The target is a PilZ domain-containing protein from a Caldimicrobium species; PilZ domains are best known as sensors of the bacterial messenger cyclic di-GMP. The binder is an antibody Fv with a heavy-chain and a light-chain variable domain. Here, all structures and all effects on binding come out of a prediction model; none was measured at the bench.

Target sequence: MIDQRKFKRTNIEVLANLAPKVYFPGDPSPYQVLNLSFAGLFIKGPTNYKRGEFLDIELEIPAIGRIPMSIEVVWIDSYERKGIGVEIHEIPEEYKKIWAYFVKACHALLEAKEEYQKIQGKSE
Starting design, heavy-chain then light-chain: VH: EVKLVESEGGLVQPGSSMKFSCTASGFTISDDSTAWVRQVPGKGLEWVANIREFSGRTDYLDSLKSRFIISRDNAKNILYLQMSSLKSEDTATYYCARLGYGFTMDYWGQGTTLTVSS VL: DIVMTQSQKFMSTSVGDRVSVTCKASQNINNYLAWYQQKPGQSPKALIYSATKRASGVPDRFTGSGSGTDFTLTINNVQSEDLAYFCQQRRRGIMTFGGGTKLEIK

Folding the sequences together gives this model.
Amino acid sequence: MIDQRKFKRTNIEVLANLAPKVYFPGDPSPYQVLNLSFAGLFIKGPTNYKRGEFLDIELEIPAIGRIPMSIEVVWIDSYERKGIGVEIHEIPEEYKKIWAYFVKACHALLEAKEEYQKIQGKSE
Amino acid sequence: EVKLVESEGGLVQPGSSMKFSCTASGFTISDDSTAWVRQVPGKGLEWVANIREFSGRTDYLDSLKSRFIISRDNAKNILYLQMSSLKSEDTATYYCARLGYGFTMDYWGQGTTLTVSS
Amino acid sequence: DIVMTQSQKFMSTSVGDRVSVTCKASQNINNYLAWYQQKPGQSPKALIYSATKRASGVPDRFTGSGSGTDFTLTINNVQSEDLAYFCQQRRRGIMTFGGGTKLEIK
């Protein structure tokens, strides 16, 4: 049975300053990650890449640092969100646990935020 | 120590089916991308299929995707290649390989030979 | 798809020589190129990844250079075995290999 939690996209835009950023090769500008899962990211910004391209990027995790990863561009949104959906292909071995912990932390933080909002009555 | 060991090859007739297995040790097969690559004697290498580490997505050489199926048994740590409707042009040595960083194949099995002949 | 071309299929050389094996990509692949060595009757062995970086355990007589579309594997102090060298890319699409270059050693 496939573990659906590995592929569930988490909307991290609402985490604001805690959301990770991406640096593309040869570009010093940071790009915002809007959602993520264990296997993928949606990155707001450049649409000048093509589906099927493999790229080495750096993902900056607030309070931790940058981790390198290799990605493939699998989807381009040139219309509404203007960005690229990418599939994570490879993370160097020494960074794999950091990535796994960060993804779990994002899920946990969003769950806590949802519970807090229920107490405050925002779901009325 | 990372190792990959392919199952025994064979001689089969055109139209037959065959399944290769590749037993992995020294790493967990679901934690890395793995692939099958083939080589016709005296000729170059041709990528056949792979399974991606993070997504589990399978990719195939277009000309083979109707006849070849890559799969794995994570509990047994085995990679498979199921081949059907075999043709003489499928005659080759088949390697399983682990994909390292940047899609470089950092570990290869010793290879197993399939001969398809009438 | 990206076609990888190794224009010389065979190269004659002698033990101790310095040789260069070339590989040309049909389109820009940045540094997403690997080199493999294959001895007769054996499986390929990774030599170079990311165009210039030696794989673990590979002696420094093997040097990779180039980026974009033109790549070179330089072999110093050639040894006395018949060997084949292949390039491989995965910048986009499926993984593709060059046709190989075989060294014929005197």

Numbering runs sequentially along each chain. The site mixes greasy and charged surface. Target strand residues Gly52 to Asp56 face mainly the light-chain, while Glu72 and the stretch from Glu87 to Pro92 face the heavy-chain. Lys96 lies on a nearby helix. In each problem below, the mutant is compared with the current lead, which at first is the starting design.

### Trial 1: heavy-chain 56

What does the edit glycine 56 to aspartate do in heavy-chain CDR-H2?

Prediction: binding is weaker, so the current lead stays. Gly56 makes no steady contact with the target, and Asp56 has no reliable modelled position. One inference is that a new negative charge suits this loop poorly, because its neighbours face target Glu72 and Glu87.

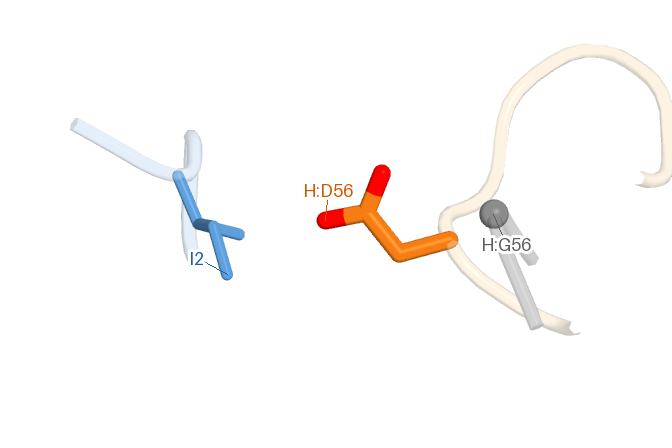
Heavy-chain glycine 56 to aspartate, laid onto the earlier pose, with the old side chain gray, the new one orange and target Ile2 blue. Dashes in these pictures mark polar contacts in a single prediction; a bond that most other predictions lack is treated as absent in the text.

### Trial 2: heavy-chain 57

What if heavy-chain arginine 57, also in CDR-H2, is changed to tyrosine?

Prediction: the modelled interaction gets much weaker, and the lead is unchanged. Arg57 forms salt bridges with target Glu72 and Glu87, whereas Tyr57 cannot be placed with confidence. Tyrosine has no positive charge to offer the two acids, which probably contributes.

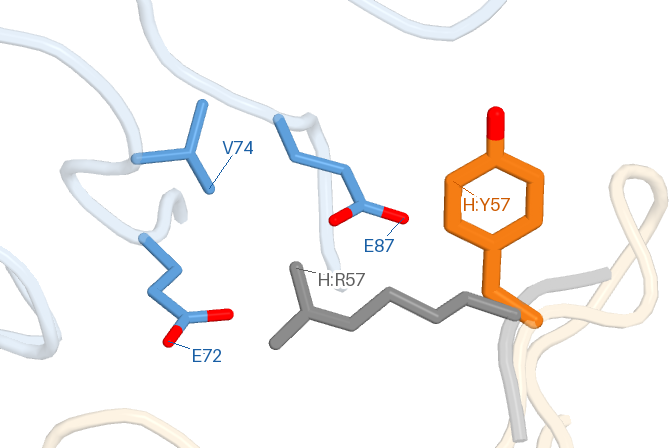
Heavy-chain arginine 57 to tyrosine, laid onto the earlier pose, near target Glu72, Val74 and Glu87.

### Trial 3: heavy-chain 32 and 52, light-chain 91

Three edits come together: heavy-chain aspartate 32 to tyrosine (CDR-H1), heavy-chain arginine 52 to isoleucine (CDR-H2) and light-chain arginine 91 to glycine (CDR-L3). What is their joint effect?

Prediction: affinity is about level, and the lead is kept. Asp32 gives up a salt bridge with target Lys96, and Tyr32 hydrogen-bonds to Glu93. Arg52 gives up salt bridges with Glu72 and Glu87, and Ile52 rests on His89. Light-chain Arg91 loses its salt bridge with Glu53, leaving Gly91 only a faint touch on Phe54. Gains and losses may offset each other, but the edits cannot be separated.

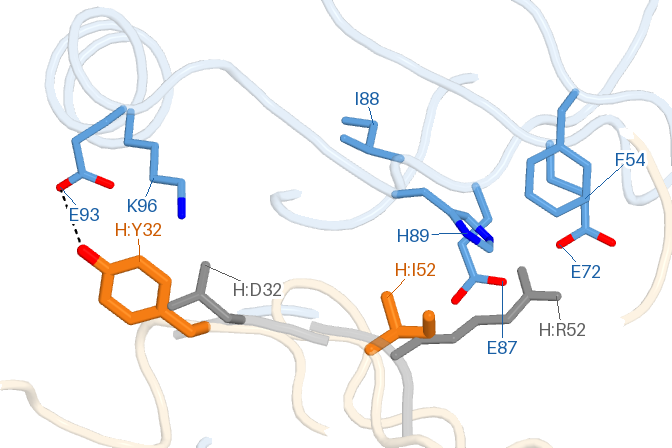
Heavy-chain arginine 52 to isoleucine and aspartate 32 to tyrosine, near target Glu72, Glu87, His89, Glu93 and Lys96.

### Trial 4: heavy-chain 52 and 101, light-chain 92

How does the lead respond to heavy-chain arginine 52 to lysine, heavy-chain tyrosine 101 to asparagine (CDR-H3) and light-chain arginine 92 to aspartate (CDR-L3)?

Prediction: a large loss in affinity, and the lead stands. Arg52 had bridged Glu72 and Glu87, Tyr101 had covered Glu90 and Pro92, and light-chain Arg92 had sat near the like-charged Lys50. None of the replacements has a trustworthy position. Asparagine lacks tyrosine's aromatic ring, a possible factor, but the blame cannot be divided.

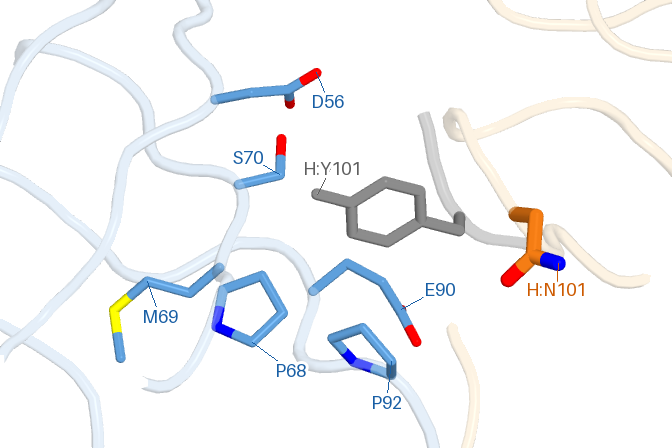
Heavy-chain tyrosine 101 to asparagine, laid onto the earlier pose, near target Pro68, Met69, Ser70, Glu90 and Pro92.

### Trial 5: heavy-chain 53, light-chain 32 and 91

Now heavy-chain glutamate 53 becomes isoleucine (CDR-H2), light-chain tyrosine 32 becomes arginine (CDR-L1) and light-chain arginine 91 becomes glycine. Does the combination help or hurt?

Prediction: binding is stronger, and this mutant becomes the current lead. Glu53 loses its salt bridge with Lys96, and Ile53 only grazes His89 and Lys96. Light-chain Tyr32 had lain against target Phe54, Leu55 and Asp56; Arg32 keeps Phe54 and adds a salt bridge with Asp56. Gly91 retains the backbone pairing with Phe54 but not Arg91's salt bridge with Glu53. The opposite charges of Arg32 and Asp56 plausibly help, though no single edit can claim the gain.

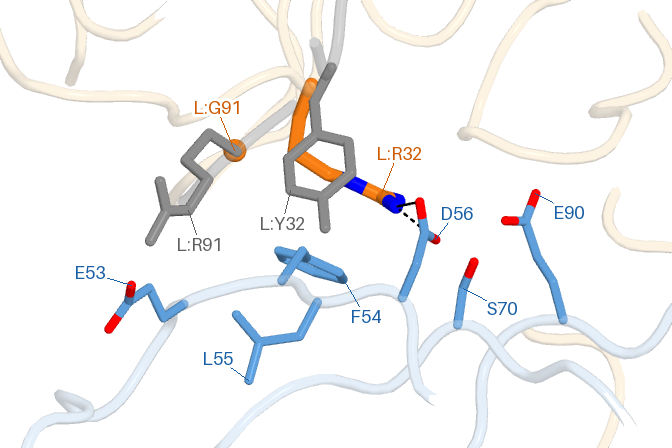
Light-chain tyrosine 32 to arginine and arginine 91 to glycine, near target Glu53, Phe54, Leu55 and Asp56.

### Trial 6: heavy-chain 56

Heavy-chain position 56 returns, this time as glycine 56 to histidine. What follows?

Prediction: essentially no change, so the lead remains. Gly56 has no steady contact, while His56 lies against target Ile2. That extra contact seems to be worth little, perhaps because it is at the margin of the site.

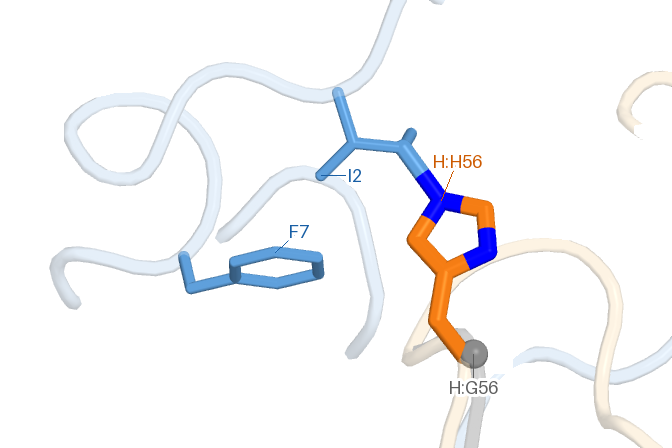
Heavy-chain glycine 56 to histidine, near target Ile2 and Phe7.

### Trial 7: heavy-chain 101, light-chain 50 and 93

What comes of heavy-chain tyrosine 101 to arginine, light-chain serine 50 to asparagine (CDR-L2) and light-chain glycine 93 to tryptophan (CDR-L3)?

Prediction: affinity falls, and the lead is retained. Tyr101 packs against Met69, Glu90 and Pro92 and hydrogen-bonds to Ser70 and the backbone of Met69. Ser50 has no steady contact, and Gly93 pairs backbone to backbone with Gly52. The new residues have no dependable placement. Tryptophan's bulk in place of glycine may be one problem, but the three effects stay entangled.

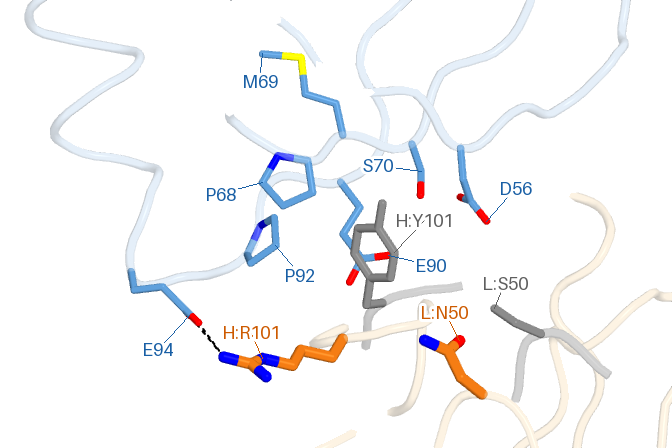
Heavy-chain tyrosine 101 to arginine and light-chain serine 50 to asparagine, near target Asp56, Met69, Ser70, Glu90 and Pro92.

### Trial 8: heavy-chain 102

What happens when heavy-chain glycine 102, in CDR-H3, becomes proline?

Prediction: the modelled interaction gets much stronger, and the mutant is the new current lead. The backbone hydrogen bond at 102 shifts from Glu90 to Ser70. Neighbouring Tyr101 gains packing on Pro68 and Ile91, while Phe103 loses contact with target Phe54 and His89. Proline is stiffer than glycine, so it may hold the loop in a favourable shape.

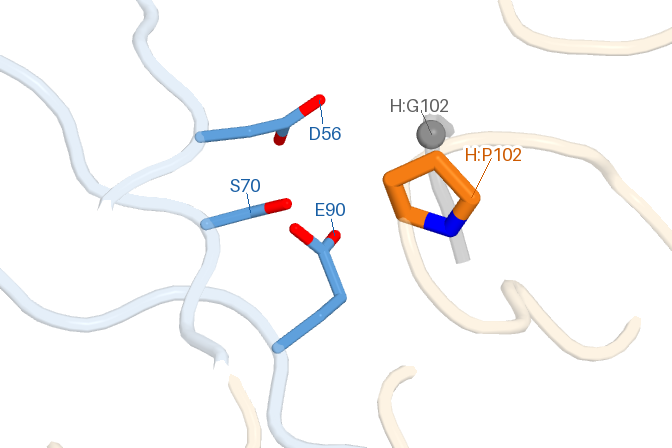
Heavy-chain glycine 102 to proline, near target Asp56, Ser70 and Glu90.

### Trial 9: light-chain 32

Can light-chain arginine 32 be swapped for asparagine?

Prediction: binding is far weaker, and the lead does not change. Arg32 packs on target Phe54 and forms a salt bridge with Asp56; Asn32 keeps only a hydrogen bond to the backbone of Phe54. Being neutral, asparagine cannot replace the salt bridge, a likely reason for the drop.

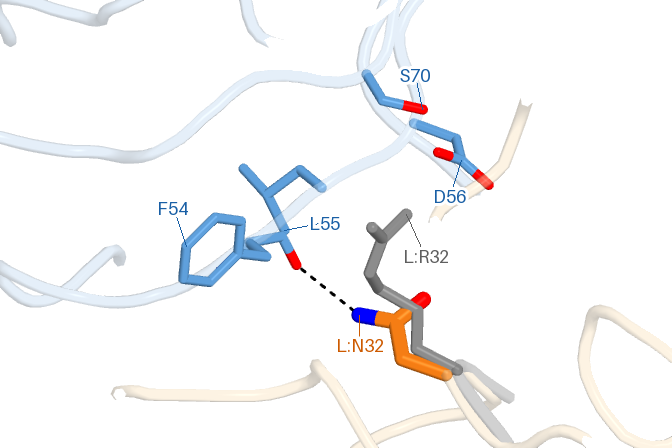
Light-chain arginine 32 to asparagine, near target Phe54, Leu55, Asp56 and Ser70.

### Trial 10: heavy-chain 102

Would arginine serve at heavy-chain 102 in place of proline?

Prediction: a large loss, leaving the lead as it was. Arg102 does gain a salt bridge with Asp56, but the backbone hydrogen bond moves from Ser70 back to Glu90. Heavy-chain Asp32 also loses its salt bridge with Lys96. The new charge pair apparently does not make up for losing the stiff proline.

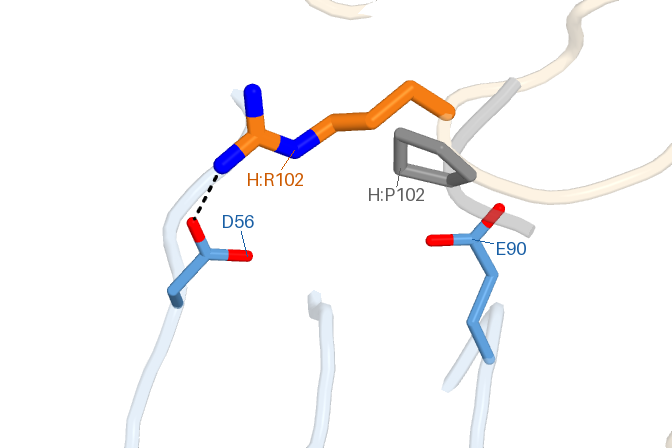
Heavy-chain proline 102 to arginine, with the old binder laid onto the new pose, near target Asp56 and Glu90.

### Trial 11: heavy-chain 52 and 101, light-chain 50

How do heavy-chain arginine 52 to histidine, heavy-chain tyrosine 101 to methionine and light-chain serine 50 to tyrosine fare together?

Prediction: affinity falls sharply, so the lead holds. Arg52 bridges Glu72 and Glu87, Tyr101 covers a surface from Pro68 to Pro92, and Ser50 merely brushes Asp56. The replacements cannot be located reliably. Methionine is not aromatic, which may matter, but the edits are not tested apart.

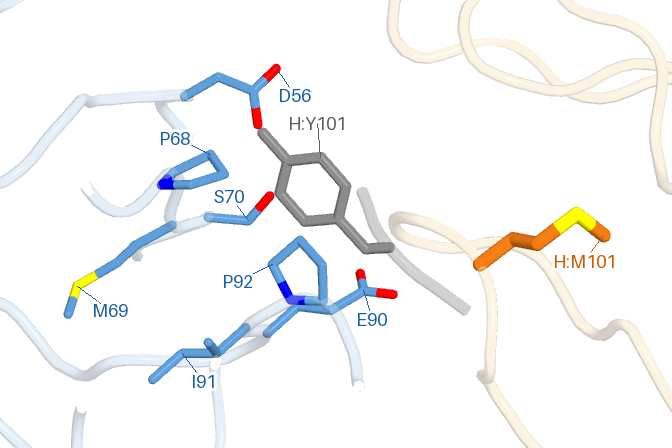
Heavy-chain tyrosine 101 to methionine, near target Pro68, Met69, Ser70, Glu90, Ile91 and Pro92.

### Trial 12: heavy-chain 99

What does leucine 99 to tyrosine do in heavy-chain CDR-H3?

Prediction: the modelled interaction is much weaker, and the lead survives. Leu99 has only a marginal contact with Glu90, and Tyr99 has no reliable position. The contacts do not explain so large an effect.

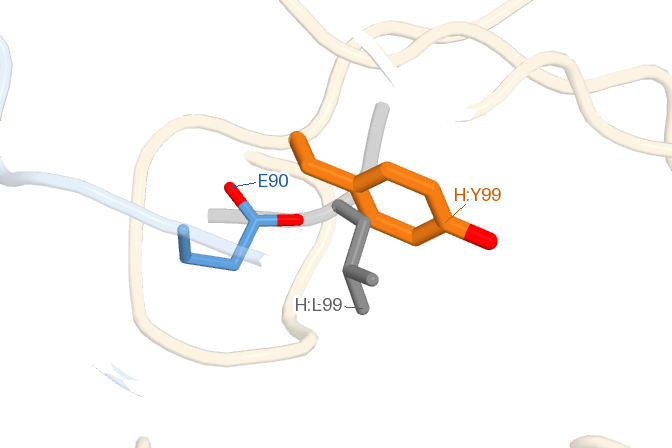
Heavy-chain leucine 99 to tyrosine, near target Glu90.

### Trial 13: heavy-chain 32

Heavy-chain aspartate 32 to tyrosine is now tried alone. What does it do?

Prediction: affinity rises, and this mutant takes over as the current lead. Asp32 has a salt bridge with Lys96 but also sits near the like-charged Glu93. Tyr32 gives up the first and hydrogen-bonds to Glu93. Removing the repulsion between two acids is a reasonable explanation.

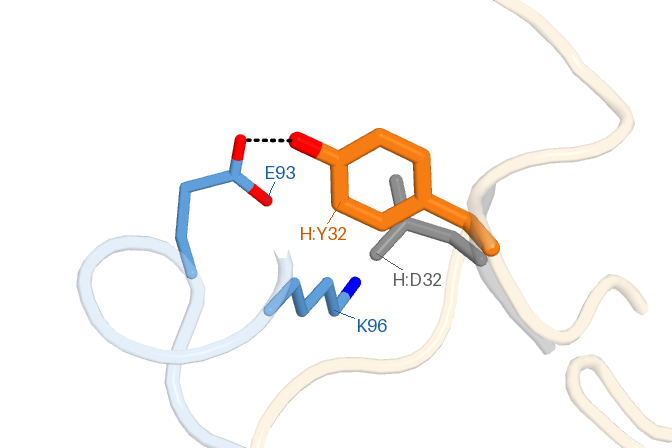
Heavy-chain aspartate 32 to tyrosine, near target Glu93 and Lys96.

### Trial 14: heavy-chain 54 and 101, light-chain 93

What is the result of heavy-chain phenylalanine 54 to methionine (CDR-H2), heavy-chain tyrosine 101 to isoleucine and light-chain glycine 93 to tryptophan?

Prediction: binding is far weaker, and the lead stays in place. Heavy-chain Phe54 fills a greasy patch that includes Phe38, Ala39, Ile91 and Trp99; Tyr101 covers Pro68 to Ser70 and Glu90 to Pro92; Gly93 pairs with Gly52. No replacement is confidently placed. Two aromatic rings are lost and a bulky one is added, any of which could be costly.

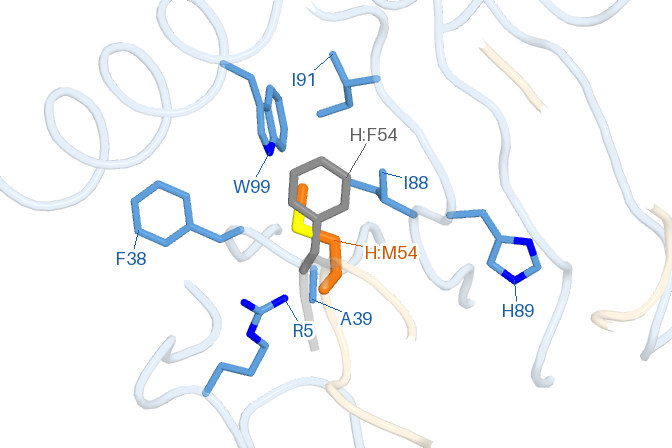
Heavy-chain phenylalanine 54 to methionine, near target Phe38, Ala39, Ile88, Ile91 and Trp99.

### Trial 15: light-chain 93

What if light-chain glycine 93 becomes leucine, with nothing else altered?

Prediction: a loss in affinity, and the lead is kept. Leu93 packs on target Phe54, but the backbone pairing with Gly52 disappears, as does light-chain Arg92's hydrogen bond to the backbone of Arg51. Leucine's added size probably disturbs this close approach.

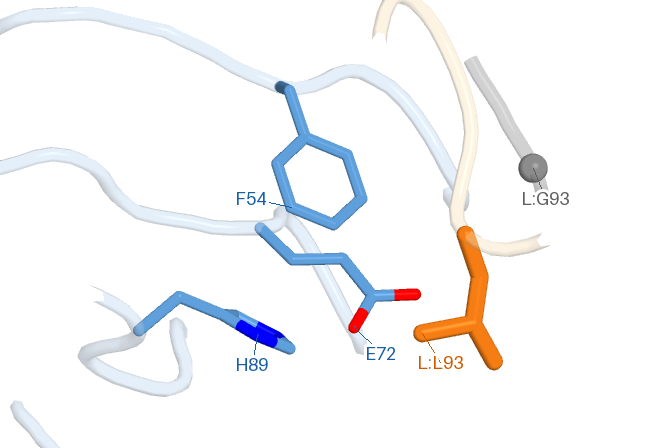
Light-chain glycine 93 to leucine, near target Phe54, Glu72 and His89.

### Trial 16: heavy-chain 102

Does lysine work at heavy-chain 102 in place of proline?

Prediction: the modelled interaction weakens greatly, and the lead is untouched. Lys102 forms a salt bridge with Asp56, and its backbone bonds to Glu90 instead of Ser70. Heavy-chain Ser33 loses its hydrogen bond to Glu90, and heavy-chain Phe54 loses Trp99. Once more, added charge seems a poor substitute for proline's stiffness.

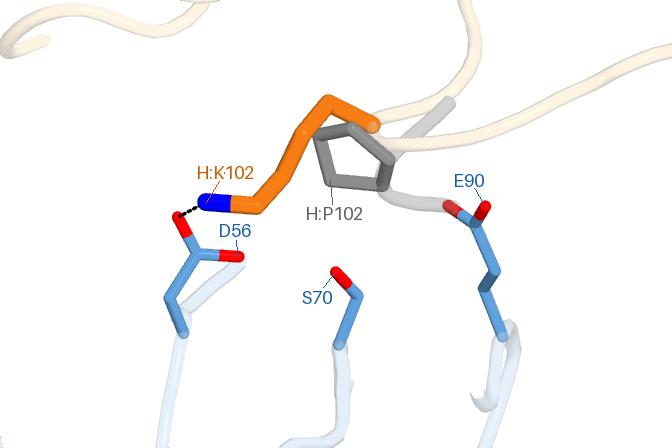
Heavy-chain proline 102 to lysine, near target Asp56, Ser70 and Glu90.

### Trial 17: heavy-chain 102

And if heavy-chain proline 102 goes back to glycine?

Prediction: binding is much weaker, so the lead stands. The backbone hydrogen bond returns to Glu90, and the contacts of Ser33 with Glu90 and of heavy-chain Phe54 with Trp99 are lost. Phe103 regains target Phe54 and His89, without rescuing the mutant. Glycine's flexibility is a plausible cause.

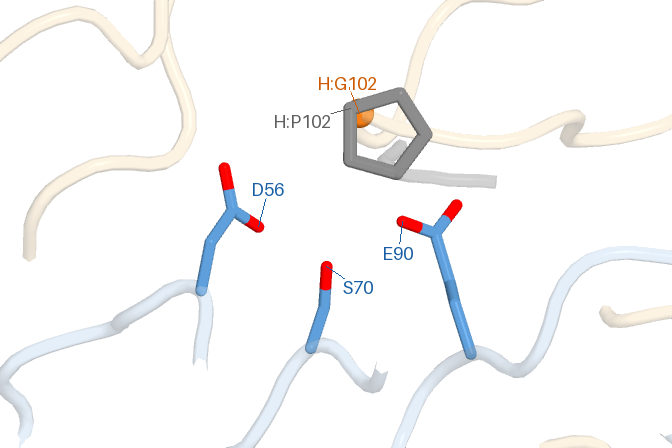
Heavy-chain proline 102 to glycine, near target Asp56, Ser70 and Glu90.

### The best design and its lessons

The best design is the lead set in trial 13, with predicted binding far stronger than the start. It carries heavy-chain Tyr32, Ile53 and Pro102 and light-chain Arg32 and Gly91.

Final design, heavy-chain then light-chain: VH: EVKLVESEGGLVQPGSSMKFSCTASGFTISDYSTAWVRQVPGKGLEWVANIRIFSGRTDYLDSLKSRFIISRDNAKNILYLQMSSLKSEDTATYYCARLGYPFTMDYWGQGTTLTVSS VL: DIVMTQSQKFMSTSVGDRVSVTCKASQNINNRLAWYQQKPGQSPKALIYSATKRASGVPDRFTGSGSGTDFTLTINNVQSEDLAYFCQQRGRGIMTFGGGTKLEIK

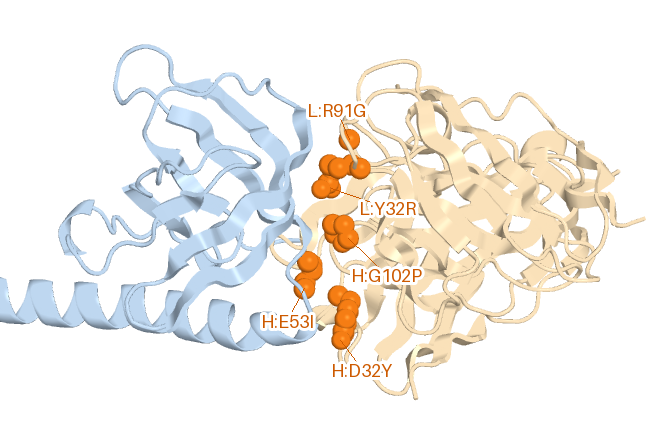
The whole final complex, target pale blue and binder pale orange, with the side chains that differ from the start as orange spheres.

The predictions favor proline at heavy-chain 102 most clearly: glycine, arginine and lysine all do much worse there, even when a salt bridge with Asp56 is gained. Light-chain 32 wants a positive charge for Asp56, and asparagine fails. Heavy-chain 32 favors tyrosine, which can hydrogen-bond to Glu93, over an acid beside it.

Light-chain 93 is best left as glycine, since leucine alone is harmful. Heavy-chain 99 is best left as leucine, for reasons the contacts do not show. Heavy-chain 56 tolerates histidine but not aspartate. Arginine 57 mattered in the starting design, though its salt bridges are absent from the final interface, where Arg52 bridges Glu72 and Glu87.

Other lessons are less certain, because the edits came in groups. Aromatic residues at heavy-chain 54 and 101 appear to suit the greasy patches, and every group that replaced Tyr101 did worse. Arginine at heavy-chain 52 looks sensible opposite two acids, yet one group without it broke even. Ile53 and light-chain Gly91 arrived in a successful group, so their own worth is unknown. Above all, avoid adding negative charge near the target's glutamates, adding bulk where backbones pair, or trading a well-shaped loop for one more salt bridge.